# A nanobody against a SnoaL-like domain

The site on this SnoaL-like domain-containing protein from Flavobacteriaceae poses a problem of mixed chemistry. Aromatic rings and methionines lie close to charged side chains, so a binder has to cover nonpolar surface without stripping water from charges that it cannot pair.

Target sequence: MTTQEVADKLVSLCREGKYPEAYGLYANDAVSIEMPGVPNEVTEGLDNILKGFEQWASMIEESHGGTVGDPVVAGNHFVVPMTSDVTFKDGRRVNMEELSMYQVEGGKIKKASFHYDPTTMF

Starting nanobody: EVQLVESGGGLVQPGGSLTLSCAASGSTSGIYIMAWYRQAPGKKRELVAGIDLDGDTKYMDSVKGRFTISRDNAKNSVYLQMNSLRAEDTAVYYCAALGAYRRPHQYWGQGTLVTVSS

Modelled complex:
């Protein structure tokens, strides 16, 4: 798969809520990176990335929706703007806006990095 | 791992003032929001005030104009100045350190009791 094809498929799967299939686009040794200084800033390996997603999902009381924008592709990288409006079990309601950046090697996502304001409150 | 230690609770008369303090220690990188919650007997824990790294604040409506949250990032500390205290402010006050949206880990102190009574 080309980088454009990976980007289009990721966006399509995320728009349909098919997150397990979207992680199927990741290499087994993929790396996920958060904003600097965030706990567990770097996650190595797809199994650990999936565990992190499951843990994150377990903290949500309610999802109020979100958006998955069109991908922007350059070389072996693409960026997807995303929003998500959730209430966590601690009562915080957060409307997050982020840019999700992906590096593609051999038709698989090898690196994902997430860019957002980590100080977003209510 | 982050540890939070609250102090400054106690008995105070209505109309009085009290300052709560909370110091964070341990692995404090990635703490972007510090907050005070309170829980009165038989009630759910509720957010009182929060402050982010940039000093932006939010307050529950019943404390606006009476309570002020502030933060000293160099000391990893947060303070709650409580003025014009009322009996309804009686609760255990908890310090909280809140992670970012994608890593929403939460750390809680053990609480400090504030009693507002004649």

Every structure here is computed, and every gain or loss in binding is a prediction rather than a measurement. Residues are numbered sequentially along each chain, not by an antibody scheme. Each candidate is made from the incumbent, the best design so far, and compared with it. Changes are always in the binder.

## CDR3 and its neighbouring loops

Changing Pro104 to Trp is predicted to impair binding severely. In the starting design, this CDR3 proline rests against the target's Trp56, Met59 and Phe88. With tryptophan, the model finds no reliable placement for the nanobody. An indole suits such neighbours chemically, so the trouble may be its bulk or the loss of proline's restraint on the backbone. Pro104 stays.

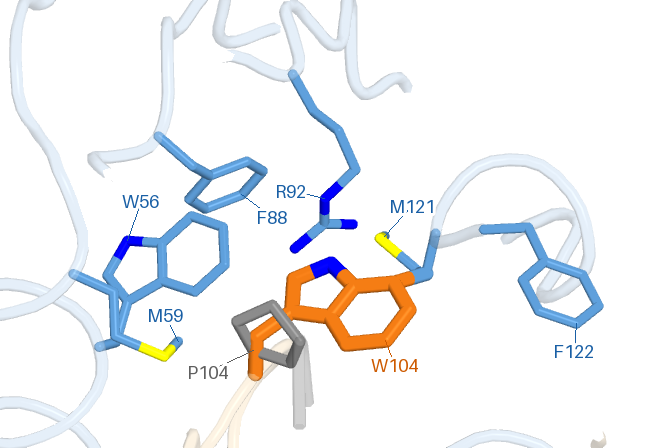
Pro104 to Trp, with the old side chain in gray, the new one in orange and target residues, including Trp56, Met59 and Phe88, in blue. Here and below, any dashes link polar atoms that lie close in one sampled model; the discussion ignores those that don't recur across predictions.

Gly30 to Leu, in CDR1, is predicted to be tolerated, with no real gain. The glycine only grazes target Gly37 and Pro39. Leucine makes fuller contact with Gly37, and binder Ile33 picks up target Thr119, but these additions apparently count for little. The incumbent is unchanged.

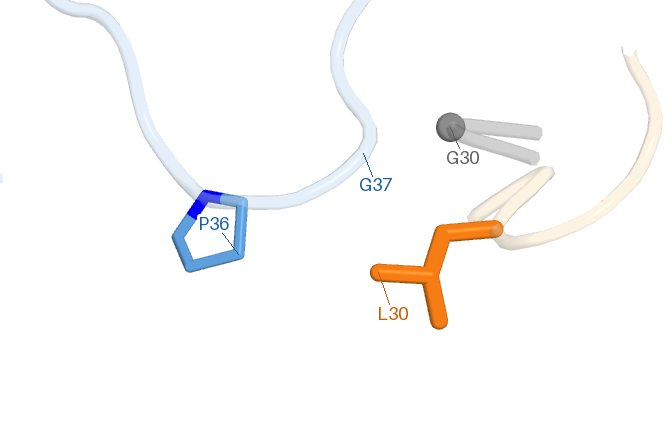
Gly30 to Leu near target Pro36 and Gly37, with the old binder laid onto the new pose.

Together, Ile51 to Glu, Leu98 to Ala and Ala100 to His are expected to hurt badly. In the incumbent, Leu98 lies against target Arg92 and Ala100 against target Pro118, while Ile51 scarcely reaches target Met121. The candidate gives no trustworthy complex. A new charge in CDR2, a lost leucine contact or crowding by histidine could each be responsible, and none of the changes is kept.

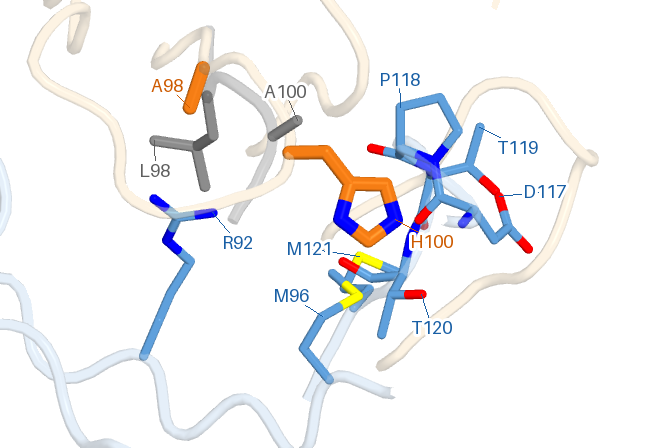
Ala100 to His and Leu98 to Ala, laid onto the earlier pose near target Arg92, Pro118 and Met121.

## The middle of CDR3

Arg102 to Ile is predicted to be highly damaging. The arginine forms salt bridges with target Glu34 and Glu98 and lies alongside target Phe114 and Tyr116. Isoleucine is short and branched and offers the carboxylates no partner, which may be why no dependable binding mode emerges. The candidate is set aside.

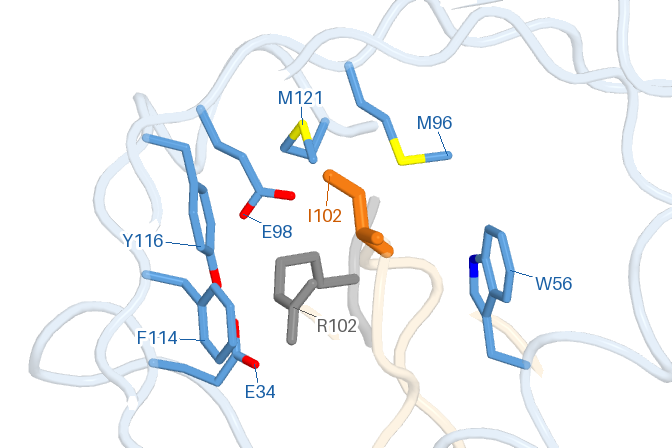
Arg102 to Ile among target Glu34, Glu98, Phe114 and Tyr116.

A large loss also follows Arg102 to Tyr, which is expected to hurt binding. Tyrosine could in principle meet the target's Phe114 and Tyr116 and donate a hydrogen bond, but it cannot replace the salt bridges. The nanobody's position is again uncertain, suggesting that size and polarity do not substitute for charge. The incumbent keeps arginine.

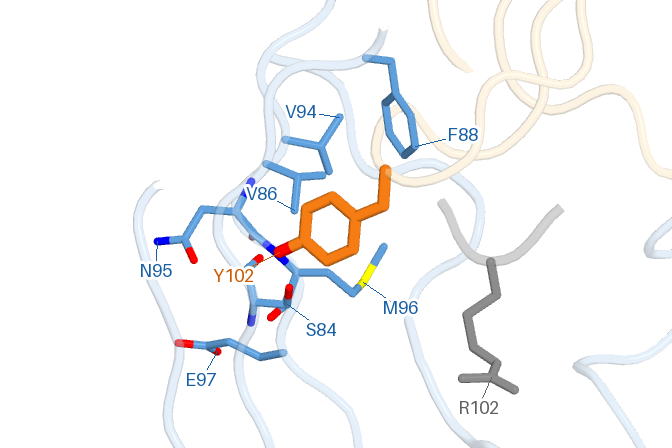
Arg102 to Tyr, laid onto the earlier pose, with target Phe88, Val94 and Met96.

Tyr101 to Gly is predicted to impair binding sharply. The tyrosine ring sits among target Trp56, Phe88, Val94 and Met96, with its hydroxyl hydrogen-bonded to target Ser84 and its backbone to Trp56. Glycine yields no credible complex, plausibly because it both vacates this hydrophobic patch and loosens the loop. Tyr101 is retained.

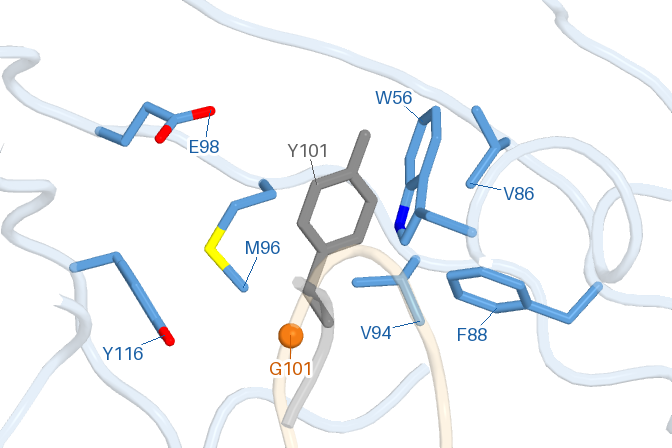
Tyr101 to Gly, laid onto the earlier pose beside target Trp56, Phe88, Val94 and Met96.

The candidate carrying Pro104 to Ala is expected to hurt binding greatly. Alanine has less surface to offer target Trp56, Met59 and Phe88, and the model cannot settle on a bound arrangement. Since a small replacement fails as a large one does, bulk alone is an unlikely explanation. Proline's particular shape and stiffness probably matter, and it stays.

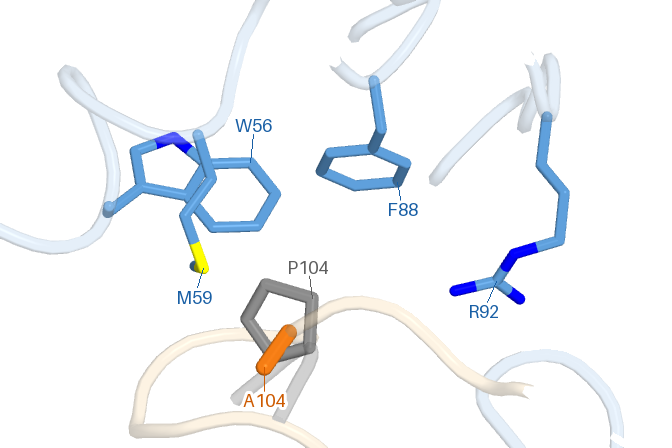
Pro104 to Ala facing target Trp56, Met59 and Phe88.

Combining Ile33 to Tyr, Tyr101 to Phe and Arg102 to Tyr is predicted to be very damaging. The changes enlarge the residue touching target Met121, remove the hydroxyl bonded to target Ser84 and take away the charge paired with target Glu34 and Glu98. No new contacts can be assigned reliably. Arg102 to Tyr is harmful enough alone that this rejected candidate says little about the other two changes.

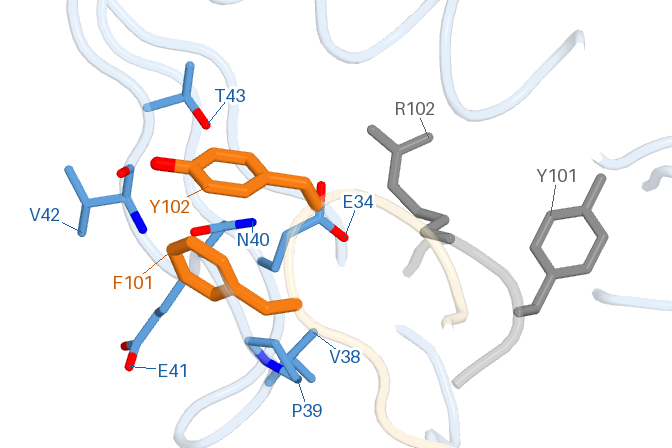
Tyr101 to Phe and Arg102 to Tyr, laid onto the earlier pose near target Glu34, Pro39 and Asn40.

## CDR2 and the target's C-terminal end

Asp52 to Leu is predicted to improve binding greatly. The aspartate only brushes target Thr119 and Met121, whereas leucine settles against target Pro118, Thr119 and Phe122. A carboxylate is costly to dehydrate beside such a largely nonpolar surface, so a hydrocarbon side chain is probably the better match.

The nanobody also shifts. Its Tyr32 trades target Thr119 for Pro39 and Met121, and its Ile33 reaches target Phe122. Binder Ala100 leaves target Pro118, and binder Tyr101 loses its backbone hydrogen bond to target Trp56. The Leu52 candidate becomes the incumbent.

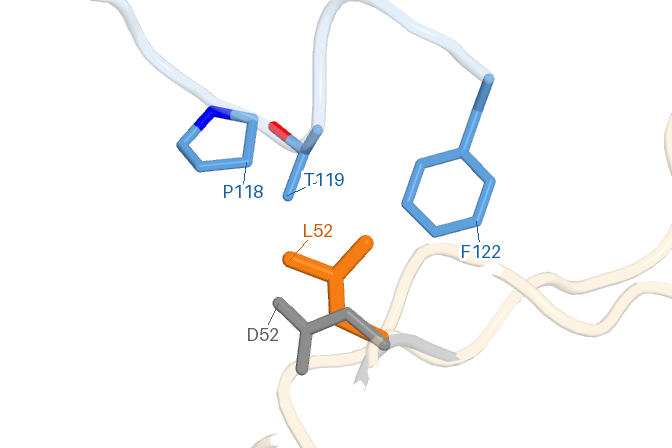
Asp52 to Leu with target Pro118, Thr119 and Phe122, the old binder laid onto the new pose.

## The polar contacts of CDR3

Ala100 to Ser, His105 to Glu and Gln106 to Ser are jointly expected to help. Ser100, like the alanine, only skims target Val38. Glu105 gives up the histidine's hydrogen bond to target Gln55 for light contact with target Met59 and Arg92, while Ser106 preserves the hydrogen bond to target Asp90.

Elsewhere, the backbone of binder Tyr101 regains its bond to target Trp56, and that of binder Pro104 forms one to target Arg92. The loop may be better seated, though no single change can take the credit. All three are carried forward.

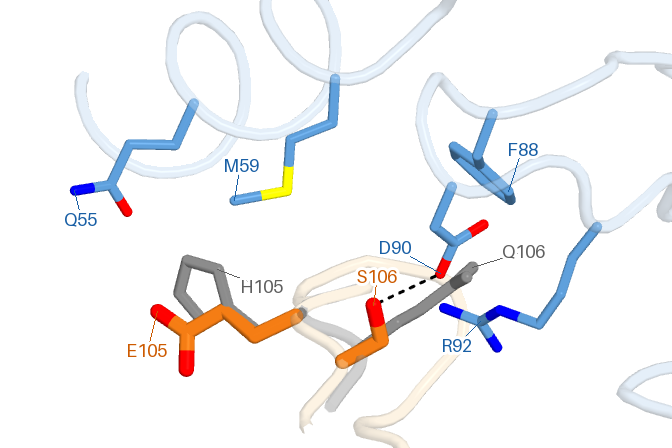
Gln106 to Ser and His105 to Glu near target Gln55, Met59, Asp90 and Arg92.

Arg102 to Asn is predicted to be strongly damaging. Asparagine still touches target Glu34, but the salt bridges and the contact with target Phe114 disappear. Binder Tyr101 moves from target Trp56 and Phe88 to Tyr116, and binder Leu53 loses target Pro39. New contacts from binder Ala35 and Leu98 to target Phe122 do not compensate. A short, neutral amide seems unable to anchor the loop, and the change is dropped.

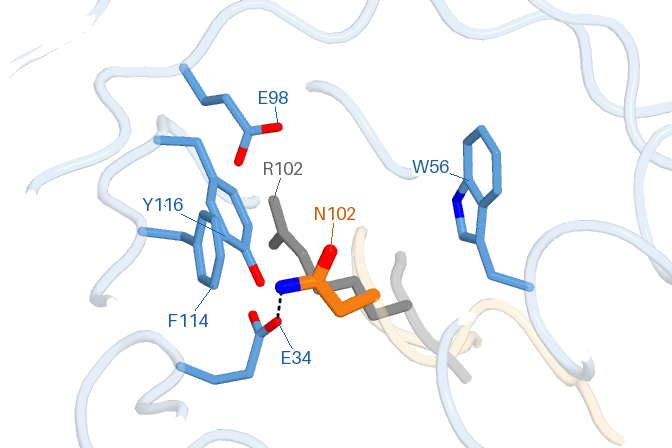
Arg102 to Asn among target Glu34, Glu98 and Phe114.

A candidate with Asp56 to Leu, Tyr101 to Asn and Arg102 to Tyr is predicted to impair binding. In a shifted pose, binder Leu56 reaches target Pro118, where the aspartate had no consistent partner. Asn101 keeps only target Trp56 from the tyrosine's hydrophobic surroundings, and Tyr102 leaves the glutamates for target Pro39 and Asn40.

The backbone of binder Gly99 bonds to target Arg92, but binder Arg103 loses target Asn40 and Thr43, and binder Pro104 loses target Trp56. The contacts do not establish why the penalty is milder than for Arg102 to Tyr alone, which was made in a different incumbent. None of these changes is adopted.

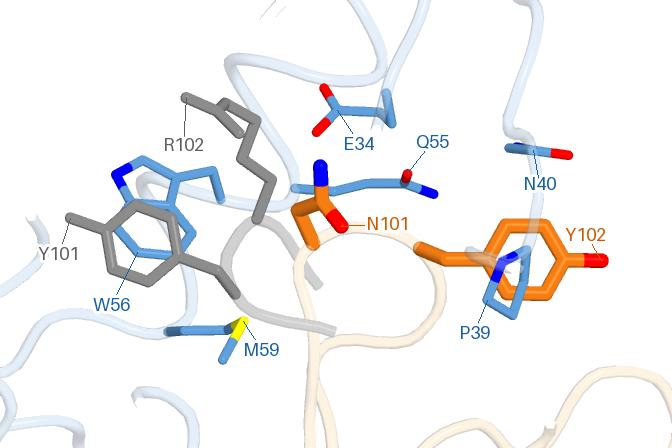
Tyr101 to Asn and Arg102 to Tyr near target Glu34, Pro39, Asn40 and Trp56, with the old binder laid onto the new pose.

Changing Arg102 to Lys is predicted to be advantageous. Lysine keeps the salt bridge to target Glu98 and still lies against target Glu34 and Phe114. The salt bridge to Glu34 gives way to a hydrogen bond from the lysine's backbone. Binder Ser100 now bonds to that glutamate too, and the backbone of binder Tyr101 bonds to both it and target Tyr116. The smaller cationic group may satisfy Glu98 while leaving room for the loop to engage Glu34. Lys102 joins the incumbent.

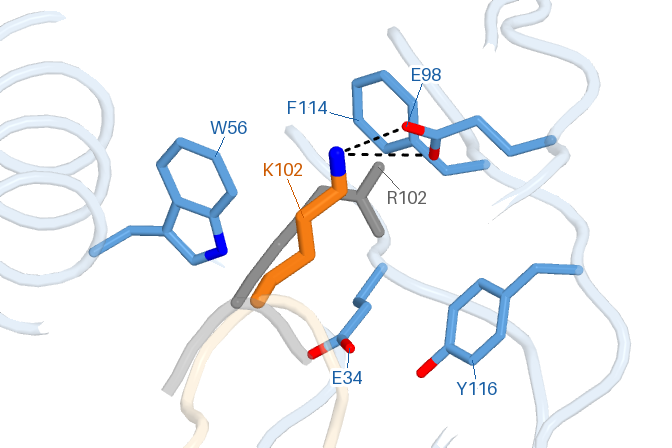
Arg102 to Lys among target Glu34, Glu98, Phe114 and Tyr116.

## Across the CDR surface

Tyr32 to Asn, Ile51 to Asn and Gly99 to Lys, made together, are expected to hurt severely. Tyr32 covers target Val38, Pro39 and Pro118, whereas Ile51 and Gly99 make only glancing contact with target Phe122 and Met121, respectively. The candidate has no convincing docked structure. Losing the ring is one possible cause, but a disturbed CDR2 or crowding in CDR3 would fit as well. The incumbent stands.

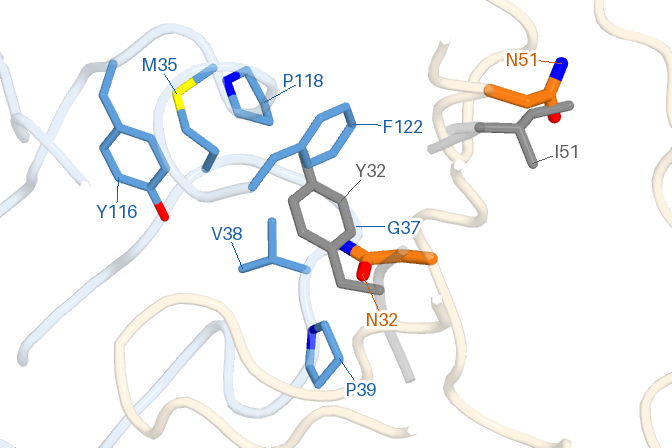
Tyr32 to Asn and Ile51 to Asn with target Val38, Pro39, Pro118 and Phe122.

Tyr101 to Val is predicted to impair binding by a wide margin. Valine retains the backbone bond to target Trp56 and touches target Met96, Tyr116 and Met121. It loses the nonpolar contacts with target Trp56, Phe88 and Val94, along with the backbone bonds to target Glu34 and Tyr116. Hydrophobicity without the reach of a ring appears insufficient, so tyrosine stays.

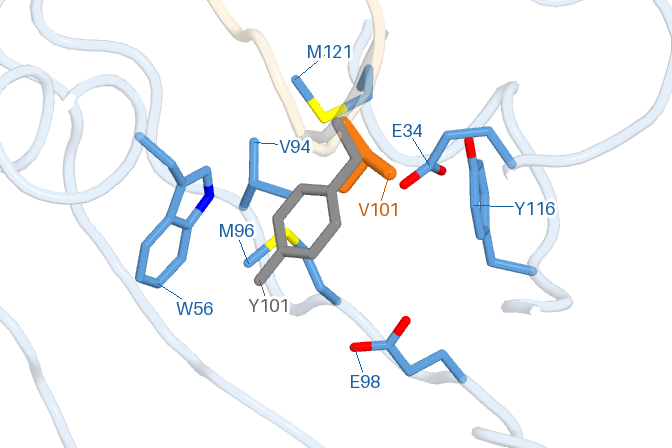
Tyr101 to Val among target Trp56, Val94, Met96 and Tyr116.

The combination of Gly50 to Gln, Ser100 to Gln and Tyr101 to His is predicted to be deeply damaging. It adds bulk where Gly50 just reaches target Phe122, lengthens the side chain bonded to target Glu34, and offers the hydrophobic patch a smaller, more polar ring. The modelled complex is too uncertain to separate these effects, and the candidate is discarded.

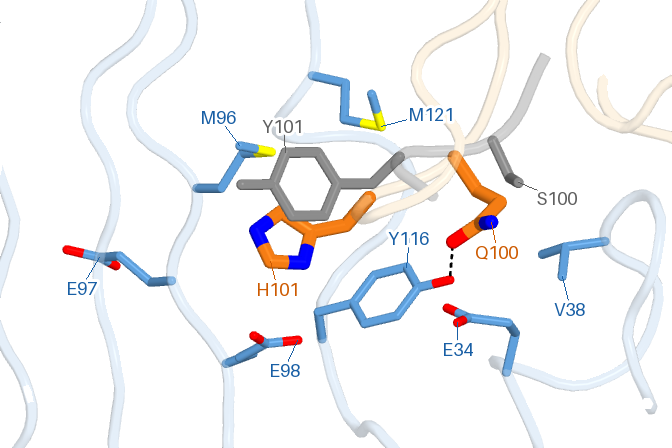
Tyr101 to His and Ser100 to Gln near target Glu34, Met96, Tyr116 and Met121.

Gly30 to Ser is expected to make no appreciable difference. Both residues sit at the fringe of target Pro39 and Asn40, and the added hydroxyl gains no hydrogen bond to the target. The incumbent keeps glycine.

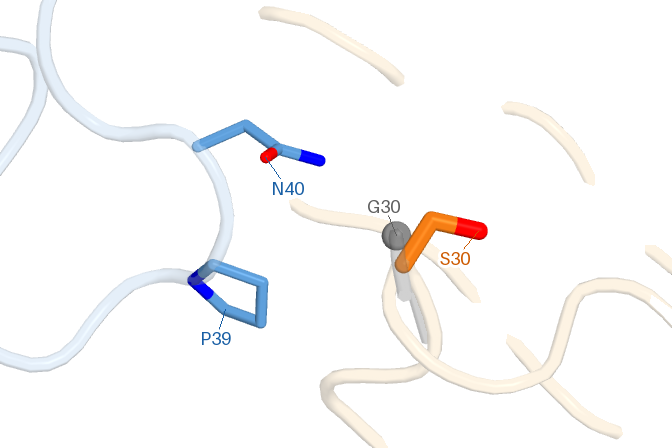
Gly30 to Ser beside target Pro39 and Asn40.

## The whole interface

The best design overall carries Asp52 to Leu, Ala100 to Ser, Arg102 to Lys, His105 to Glu and Gln106 to Ser. It is predicted to bind far better than the starting nanobody, and its interface is modelled with confidence.

Final sequence: EVQLVESGGGLVQPGGSLTLSCAASGSTSGIYIMAWYRQAPGKKRELVAGILLDGDTKYMDSVKGRFTISRDNAKNSVYLQMNSLRAEDTAVYYCAALGSYKRPESYWGQGTLVTVSS

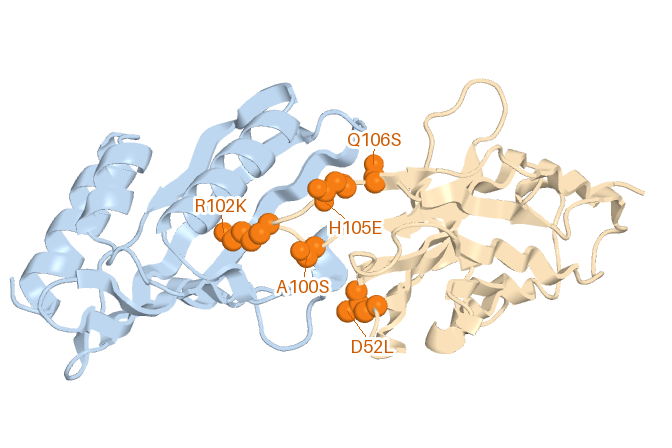
The final complex, with the target in pale blue, the binder in pale orange and the side chains that differ from the start as orange spheres.

Against this target, the predictions favor a CDR3 with a large aromatic residue at 101, a positive charge at 102 and proline at 104. Binder Tyr101 spans the target's Trp56, Phe88, Val94 and Met96, and binder Pro104 fits its Trp56, Met59 and Phe88. The cation pairs with target Glu98, with lysine preferred to arginine. Binder Ser100 and Ser106 supply hydrogen bonds to target Glu34 and Asp90, although their separate value is untested.

Outside CDR3, the predictions favor nonpolar cover for target Pro118 and Phe122, supplied by binder Leu52 alongside Tyr32 and Ile33. Binder position 30 seems indifferent to the residues tried. The choices they disfavor are a carboxylate at 52, a small side chain at 101, a neutral one at 102 and replacement of the proline at 104.